# A nanobody against a branched-chain amino acid aminotransferase

A tyrosine on a loop of the target, able to offer both an aromatic face and a hydrogen bond, marks this binding site. Near it lies a helical stretch bearing leucines and a methionine. The target is a branched-chain amino acid aminotransferase from unclassified Candidatus Arthromitus, possibly one domain of it, and the binder is a 118-residue nanobody. All structures and binding effects described here are computed rather than measured.

Target sequence: MEMEFKFKKFLFNGELISETEFKDYYEYHKKNVYEVIRIINSKILFLNDHISRLSNSILLMYGNKINLDDLIPNIEKVIQENEIFNGNIKIEFIFKDDKVNIYIYPISFYYPDTRFGVTSVTLNIERDNPYIKSYNYSLKKKMEKSIEDNGVYEVLLVNKDGLITEGSRSNIYFIKDDSFFTAPIHMVLNGVTRINVNKIIRNLGFNLFENAVHVDDIDKFDACFLTSTSSNVLSINRINDIQINSSENKYLNMVSSSFEKYLKKI

Starting nanobody: EVQLVESGGGLVQPGGSLRLSCAASGYTFSDYAMGWYRQAPGKGREFVAAIFPGGGTNYADSVKGRFTISRDNSKNTVYLQMNSLRAEDTAVYYCAAVGIGGSLETYWGQGTQVTVSS

In silico complex, binder last:
């Protein structure tokens, strides 16, 4: 097990266990659902949205009635035992045969340098089931390889019609004038940050269109940004060879500032 | 605000077929996946089948190959075609709208009884 920083304990089926035993307890299976939650100043960001999405994914994929009453207290135990002030926690439900194993453990995260936005490339991939957050090793490896080979922060997935759907771990938005564009919900995982950013966009009085942007139309837009649990609202300054002045965009900055105000109130 | 009404239940012989319908209102199809669940007397509610906005489906192992979930978005209706019915399929069948989009809420119908008996 390769962890850049060490956590002290993880939770397995409600029991706190030393990280030194993680390899002995952890068993991946393709039948799984998971969530990544963010901790800011020891507080859980968008907790209810994450719990609801997790519950709905379990209901739709495996139908098991899982007692979630202890989930929040168990997340808080992991925060306390690992002394997490800022960080990410992964919650995994792994289904094998008639059993479910529940893991709650800290994971590493990376905040990029945001002075000039981040870079990206496109990758022609469609997710088989984009609506459910489930870990797929093969797909993850393809996306990570493209990130590494191109030296970029993110890959943007492009479907068979040439439409940009989502990032490997994020949702994506384009701005033209004061209008916002993001892929329709039937094409993507509905990110918890996306849900809340959409509310902000509408509350600021801007139009939000659920229309995917074609790869050939990237240069027709004024700005582009990502949303994710780990990086909030993050400007993209390059897609493939196309430079975009996203970090200086007025409307992007208004949305980003409003999101930061929302975070301070949590 | 989503309202679901099941119909099509009844008494059927083993080996027979039945088609359940779930009429939905207040429904934005891209915000919900639709599912069928069942509850036999004295047992917990169990998953039967689900259909997603993009057309993908998921089935419980116990019904795979015998049941087919489908939907007609022009009629706001979800169907469960049940073939080769067995006594153990006897249950109240519930339709559910499970939030995956702009809503994370889950809505349930009132159920329709299916009885498989000679």
């Amino acid at each position: 097990m390769e962890m850049e920083f060490k956590f002290k304990k993880f939770l397995f089926n409600g029991e706190l266990i030393s990280e030194t035993e993680f390899k002995d307890y952890y068993e991946y299976h393709k039948k799984n659902v998971y969530e990544v939650i963010r901790i800011i100043n020891s507080k859980i960001l968008f907790l209810n949205d994450h719990i609801s999405r997790l519950s709905n994914s379990i209901l739709l994929m495996y139908g098991n009635k899982i007692n979630l009453d202890d989930l929040i207290p168990n997340i808080e135990k992991v925060i306390q035992e690992n002394e997490i002030f800022n960080g990410n926690i992964k919650i995994e439900f792994i289904f094998k045969d008639d059993k479910v194993n529940i893991y709650i453990y800290p994971i590493s995260f990376y905040y990029p340098d945001t002075r000039f936005g981040v870079t990206s490339v496109t990758l022609n991939i469609e997710r088989d089931n984009p609506y459910i957050k489930s870990y797929n090793y093969s797909l993850k490896k393809k996306m990570e390889k493209s990130i590494e080979d191109n030296g970029v922060y993110e890959v943007l997935l492009v479907n068979k019609d040439g439409l940009i759907t989502e990032g490997s771990r994020s949702n994506i938005y384009f701005i033209k004038d004061d209008s916002f564009f993001t892929a329709p919900i039937h094409m993507v995982l509905n990110g918890v940050t996306r849900i809340n950013v959409n509310k902000i966009i509408r509350n600021l009085g801007f139009n939000l269109f659920e229309n995917a942007v074609h790869v050939d139309d990237i240069d027709k837009f004024d700005a582009c940004f990502l949303t994710s649990t780990s990086s909030n609202v993050l400007s993209i300054n390059r897609i493939n060879d196309i430079q975009i002045n996203s970090s200086e965009n007025k409307y992007l900055n208004m949305v980003s500032s409003s999101f930061e105000k929302y975070l301070k109130k949590i | 605000e989503v309202q679901l009404v099941e119909s099509g239940g009844g008494l059927v012989q083993p080996g027979g077929s039945l088609r359940l319908s779930c009429a939905a209102s207040g429904y934005t199809f891209s915000d919900y996946a639709m599912g069928w669940y069942r509850q036999a007397p004295g047992k917990g509610r169990e998953f039967v089948a689900a259909i997603f906005p993009g057309g993908g489906t998921n089935y419980a192992d116990s019904v795979k190959g015998r049941f087919t979930i489908s939907r007609d978005n022009s009629k706001n209706t979800v169907y469960l075609q049940m073939n080769s019915l067995r006594a153990e399929d006897t249950a109240v069948y519930y339709c559910a709208a499970v939030g995956i989009g702009g809503s994370l809420e889950t809505y349930w119908g009132q159920g329709t009884q299916v009885t498989v008996s000679s």

Numbering runs sequentially along each chain and follows no antibody scheme. In the starting model, the nanobody's CDR2 reaches the target's tyrosine, Y131, and its helical L60 and M61. CDR3 lies along the target's N56 and extends to N190, while the framework covers L59. Every substitution is in the nanobody, and each candidate is made from and compared with the incumbent, the best design so far.

## CDR2 and the Y131 loop

The first candidate combines A50L and G54S in CDR2. A50 only grazes the target's L60, and the backbone of G54 forms a hydrogen bond to the target's Y131. Predicted affinity falls, and the starting design remains the incumbent. L50 does rest against L60, but S54 loses the hydrogen bond and merely brushes the target's D128, N129 and Y131. The whole pose shifts: the framework makes new contacts at the target's G63 and N64, while the nanobody's A33 leaves L60 and its Y37 gives up a hydrogen bond to the target's L59 backbone. Either added side chain could be displacing the nanobody.

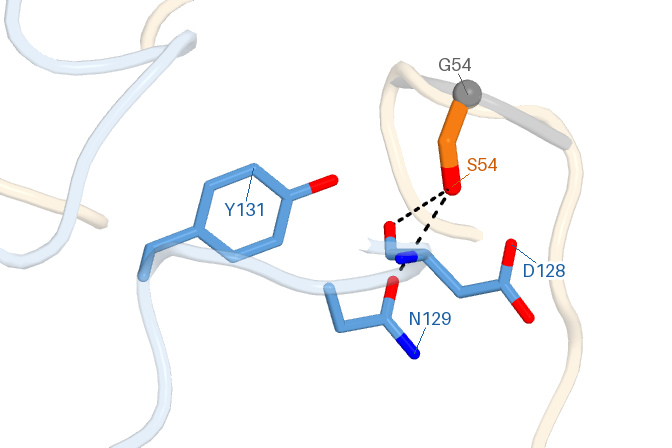
G54S beside target D128, N129 and Y131, with the earlier binder laid onto the new pose, the old residue in gray, the new in orange and the target in blue. The close-ups each come from a single predicted structure, whose polar contacts are dashed; the text counts only contacts that most of the models share.

The next candidate pairs D31H in CDR1 with A50I. Both original residues make only glancing contact, D31 with the target's I185 and A50 with its L60. The result is a large predicted loss, and the pair is dropped. The complex cannot be modelled with confidence, so no new contacts can be described. Both candidates that enlarge position 50 fare poorly, which may indicate limited room there, although each carries a second substitution.

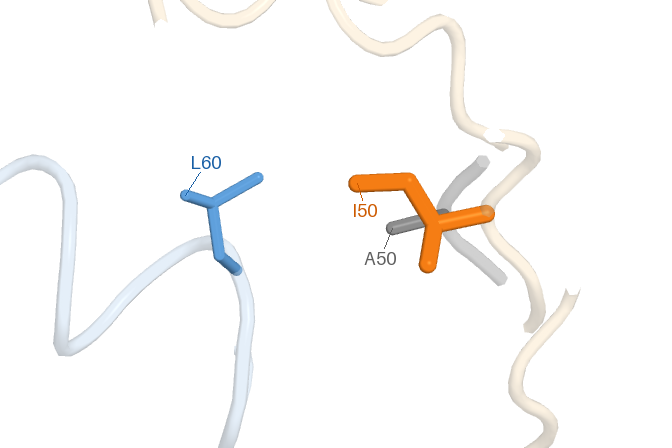
A50I and the target's L60.

G56L adds a side chain at a CDR2 position where glycine has no steady contact with the target. Predicted affinity rises, and this candidate becomes the incumbent. The nanobody's L56 lies against the target's N129 and Y131, and its N58 now also touches the target's M61. The leucine probably covers previously unused surface on the tyrosine loop, burying nonpolar area without needing a polar partner.

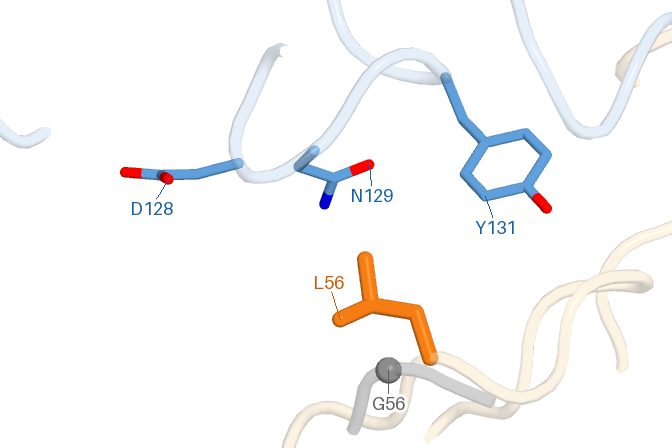
G56L with target D128, N129 and Y131.

F52L alters the CDR2 phenylalanine that spans the target's L60, Y131 and I132. Predicted affinity decreases sharply, so F52 stays. Leucine retains Y131 but reaches neither L60 nor I132. The nanobody's L56 also loses the target's N129, and its N58 no longer rests against M61. A broad aromatic ring seems to bridge the helix and the loop in a way that a smaller aliphatic group cannot.

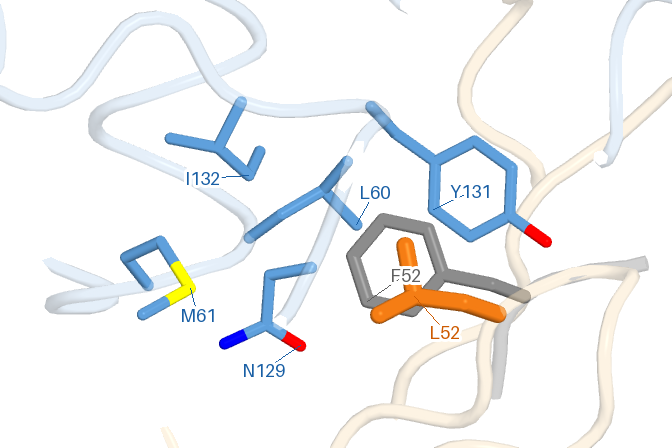
F52L among target L60, M61, N129, Y131 and I132.

Another candidate replaces the same bridging phenylalanine through F52I and adds V98I in CDR3, where valine touches the target's N56, L59 and L60. A large predicted loss follows, and neither substitution is kept. I98 has the same partners as valine, whereas I52 touches the target's Y131 and H186 and lets go of L60 and I132. Nearby, the nanobody's P53 and G54 lose their hold on Y131, and its L56 leaves N129. The resemblance to F52L suggests that the missing ring matters, though V98I may contribute.

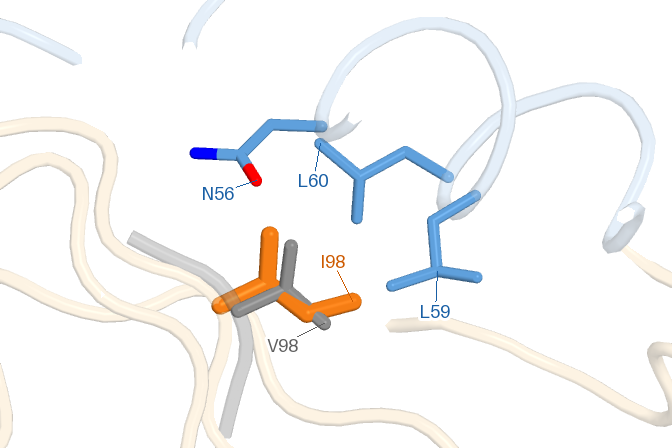
V98I facing target N56, L59 and L60.

## CDR3 and the helical face

Y32F in CDR1 is tested together with I100L in CDR3. Y32 has no steady contact with the target, while I100 touches the target's Y131 and forms a backbone hydrogen bond to its N190. The pair gives a predicted gain and is carried into a new incumbent. F32 likewise makes no steady contact, and L100 keeps the hydrogen bond but leaves Y131. Elsewhere, the nanobody's F52 adds the target's M61, and its V98 loses L59. These contacts do not readily explain the gain, and neither substitution can be credited alone.

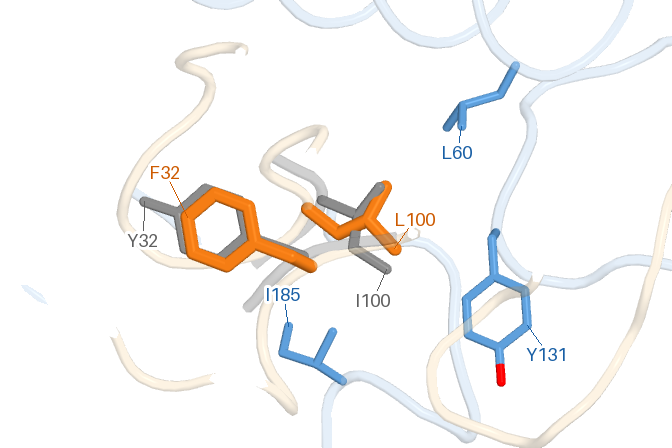
I100L and Y32F, with target L60, Y131 and I185.

L100F puts an aromatic ring at that CDR3 position, where leucine's steady contact is its backbone hydrogen bond to the target's N190. Predicted affinity decreases, and leucine is retained. F100 preserves the bond and also meets the target's Y131 and I185, so the added contacts bring no benefit. The rigid ring may fit this space less comfortably than an aliphatic chain.

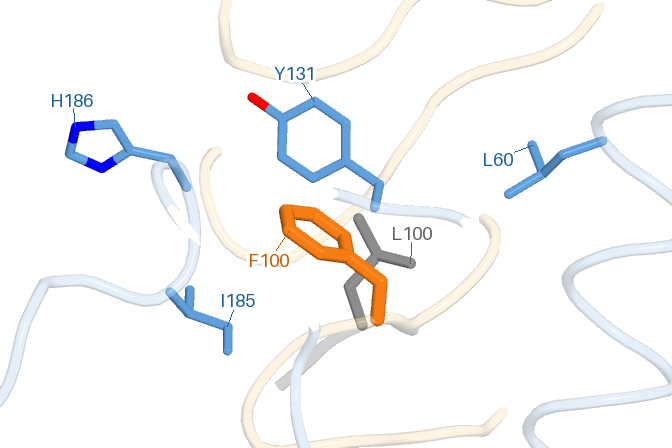
L100F near target L60, Y131, I185 and H186.

V98I is now examined alone. In the incumbent, V98 rests against the target's N56 and L60. The outcome is a predicted loss, leaving valine in place. Isoleucine keeps both partners and also reaches the target's L59. The contacts give no clear cause, but one extra carbon could crowd a position already close to the helix.

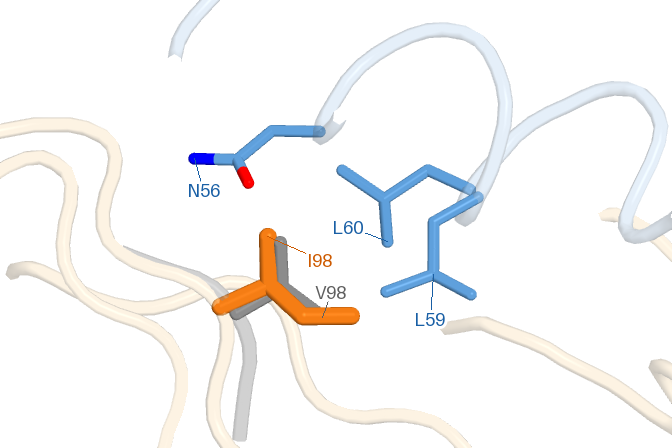
V98I with the target's helical N56, L59 and L60.

L104D introduces a negative charge further along CDR3. L104 lies against the target's D49, S52 and I195, and its backbone forms a hydrogen bond to the target's N56. Predicted affinity falls, and the incumbent stands. D104 gives up these interactions and only skims N56, while the nanobody's G101 loses its backbone bond to the target's N190. New contacts do not compensate, among them a salt bridge from nanobody D61 to target K31 and a backbone bond from nanobody G102 to target S52. Aspartate probably suffers both from covering I195 poorly and from repulsion by D49.

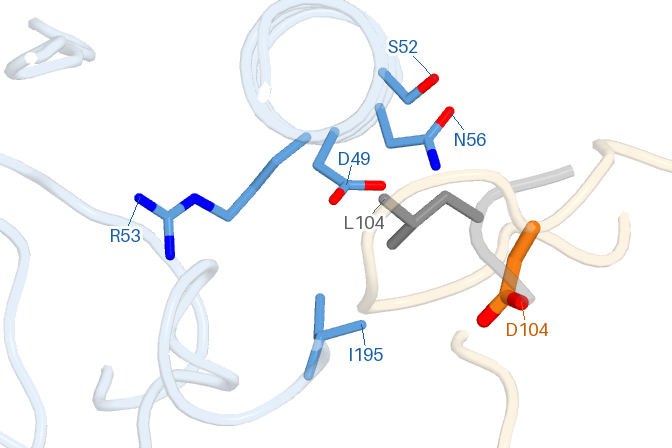
L104D beside target D49, S52, R53, N56 and I195.

## The CDRs around L60 and Y131

A33T in CDR1 is combined with N58D in CDR2. A33 touches the target's L60, while N58 forms hydrogen bonds to the backbone of L60 and M61 and also leans on M61. Predicted affinity falls steeply, and both substitutions are discarded. No reliable binding geometry emerges. Asparagine can donate hydrogen bonds to backbone carbonyls and aspartate normally cannot, which offers one explanation. Crowding of L60 by threonine is another.

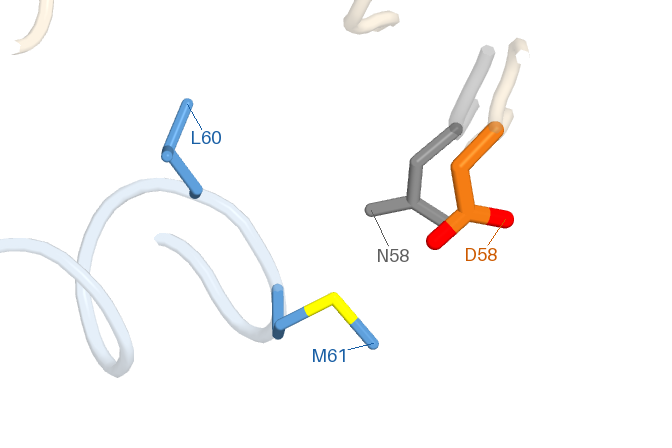
N58D and target L60 and M61.

The following candidate carries L56G and V98I. The nanobody's L56 covers the target's N129 and Y131, and its V98 meets the target's N56 and L60. Together the substitutions produce a large predicted loss, and the incumbent is unchanged. G56 has no steady partner, I98 again adds the target's L59, and the nanobody's F52 loses M61. The setback exceeds that of V98I alone, consistent with leucine at position 56 making a contribution of its own.

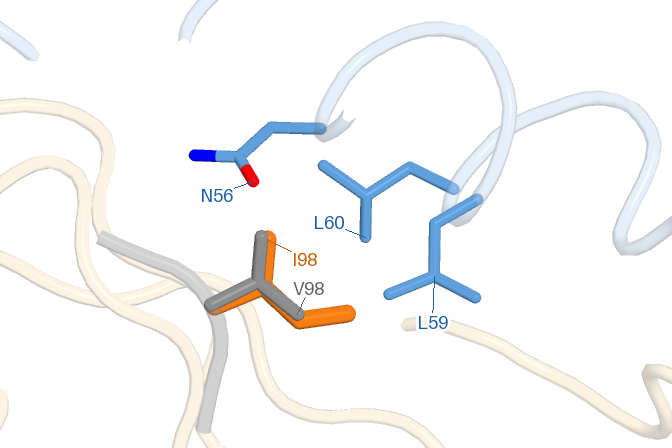
V98I alongside target N56, L59 and L60.

L56G is next paired with L100I, restoring the starting residue at both positions. This removes the leucine lying on the target's N129 and Y131, and the one whose backbone bonds to its N190. Predicted affinity decreases substantially, so both leucines remain. G56 again makes no steady contact, and I100 returns to Y131 but lacks the bond to N190. The nanobody's V98 regains the target's L59. Uncovering the tyrosine loop is a likely cause, and the missing hydrogen bond may add to it.

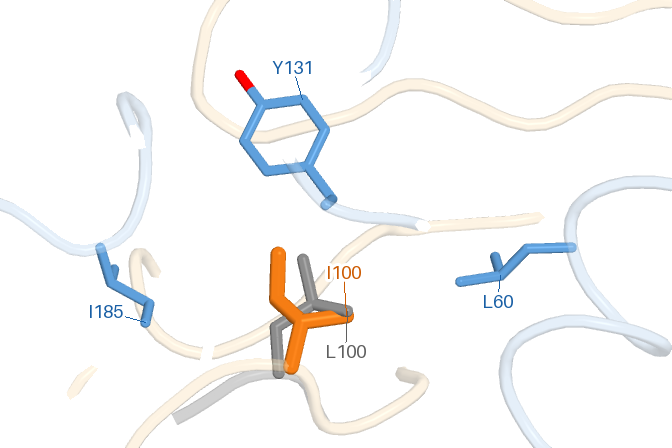
L100I with target L60, Y131 and I185.

F52D and N58I swap polar and nonpolar character at two CDR2 positions. F52 contacts the target's L60, M61, Y131 and I132, while N58 bonds to the backbone of L60 and M61 and touches M61. The predicted loss is large, and the candidate is set aside. Its placement on the target is too uncertain to interpret. Plausibly, aspartate brings a charge into a hydrophobic patch while isoleucine removes the side-chain hydrogen bonds, but the effects cannot be separated.

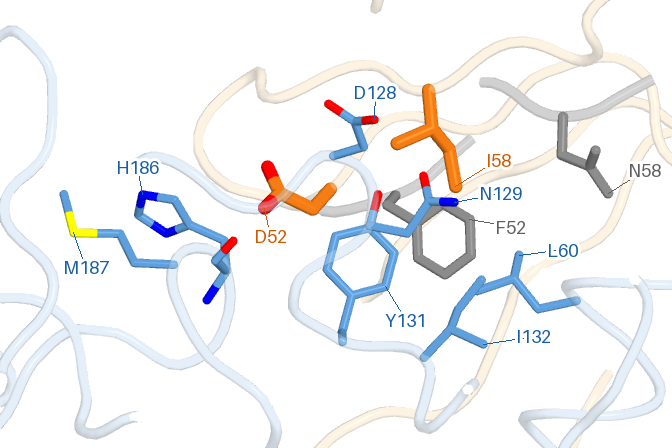
F52D and N58I, with target residues including L60, Y131, I132 and H186.

P53L in CDR2 is combined with L100M in CDR3. P53 touches the target's Y131 and H186, and L100 holds the backbone bond to its N190. Predicted affinity increases, and the candidate replaces the incumbent. L53 keeps H186 and exchanges Y131 for the target's I185. M100 preserves the N190 bond while reaching both L60 and Y131. Flexible methionine may settle between helix and loop more easily than phenylalanine, and leucine may suit the nonpolar I185, but the gain belongs to the pair.

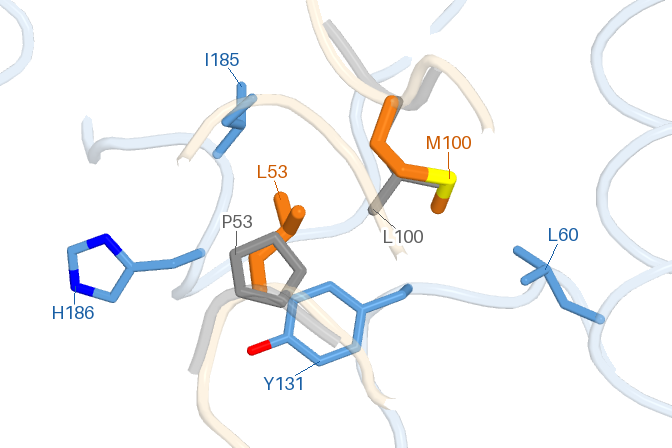
L100M and P53L among target L60, Y131, I185 and H186.

## The assembled interface

This last incumbent is the best design overall and carries Y32F, P53L, G56L and I100M. It shows a large predicted gain over the starting nanobody, and its interface is modelled with confidence.

Final nanobody: EVQLVESGGGLVQPGGSLRLSCAASGYTFSDFAMGWYRQAPGKGREFVAAIFLGGLTNYADSVKGRFTISRDNSKNTVYLQMNSLRAEDTAVYYCAAVGMGGSLETYWGQGTQVTVSS

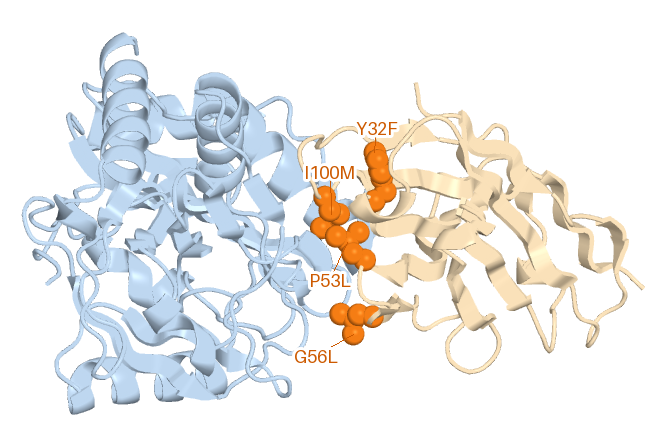
The final complex, with the target in pale blue, the nanobody in pale orange and the side chains that differ from the start as orange spheres.

The predictions favor a nanobody that covers the target's L60 and Y131 with well-fitted nonpolar side chains. They favor phenylalanine at nanobody position 52 to bridge those residues, leucine at 56 over the tyrosine loop, valine at 98 against the helix, and leucine at 104 beside the target's I195. Leucine at 53 and methionine at 100 are favored as a pair. The preferred models also keep the nanobody's N58 bonded to the target's L60 and M61 backbone, along with backbone hydrogen bonds from its G54 to Y131 and from CDR3 to the target's N56 and N190.

The predictions argue against an aliphatic residue at nanobody position 52, a return to glycine at 56, isoleucine at 98, phenylalanine at 100 and aspartate at 104. More tentatively, since these changes appear only in pairs, they disfavor enlarging A33, A50 or G54, replacing D31 or N58, and placing a charge at 52.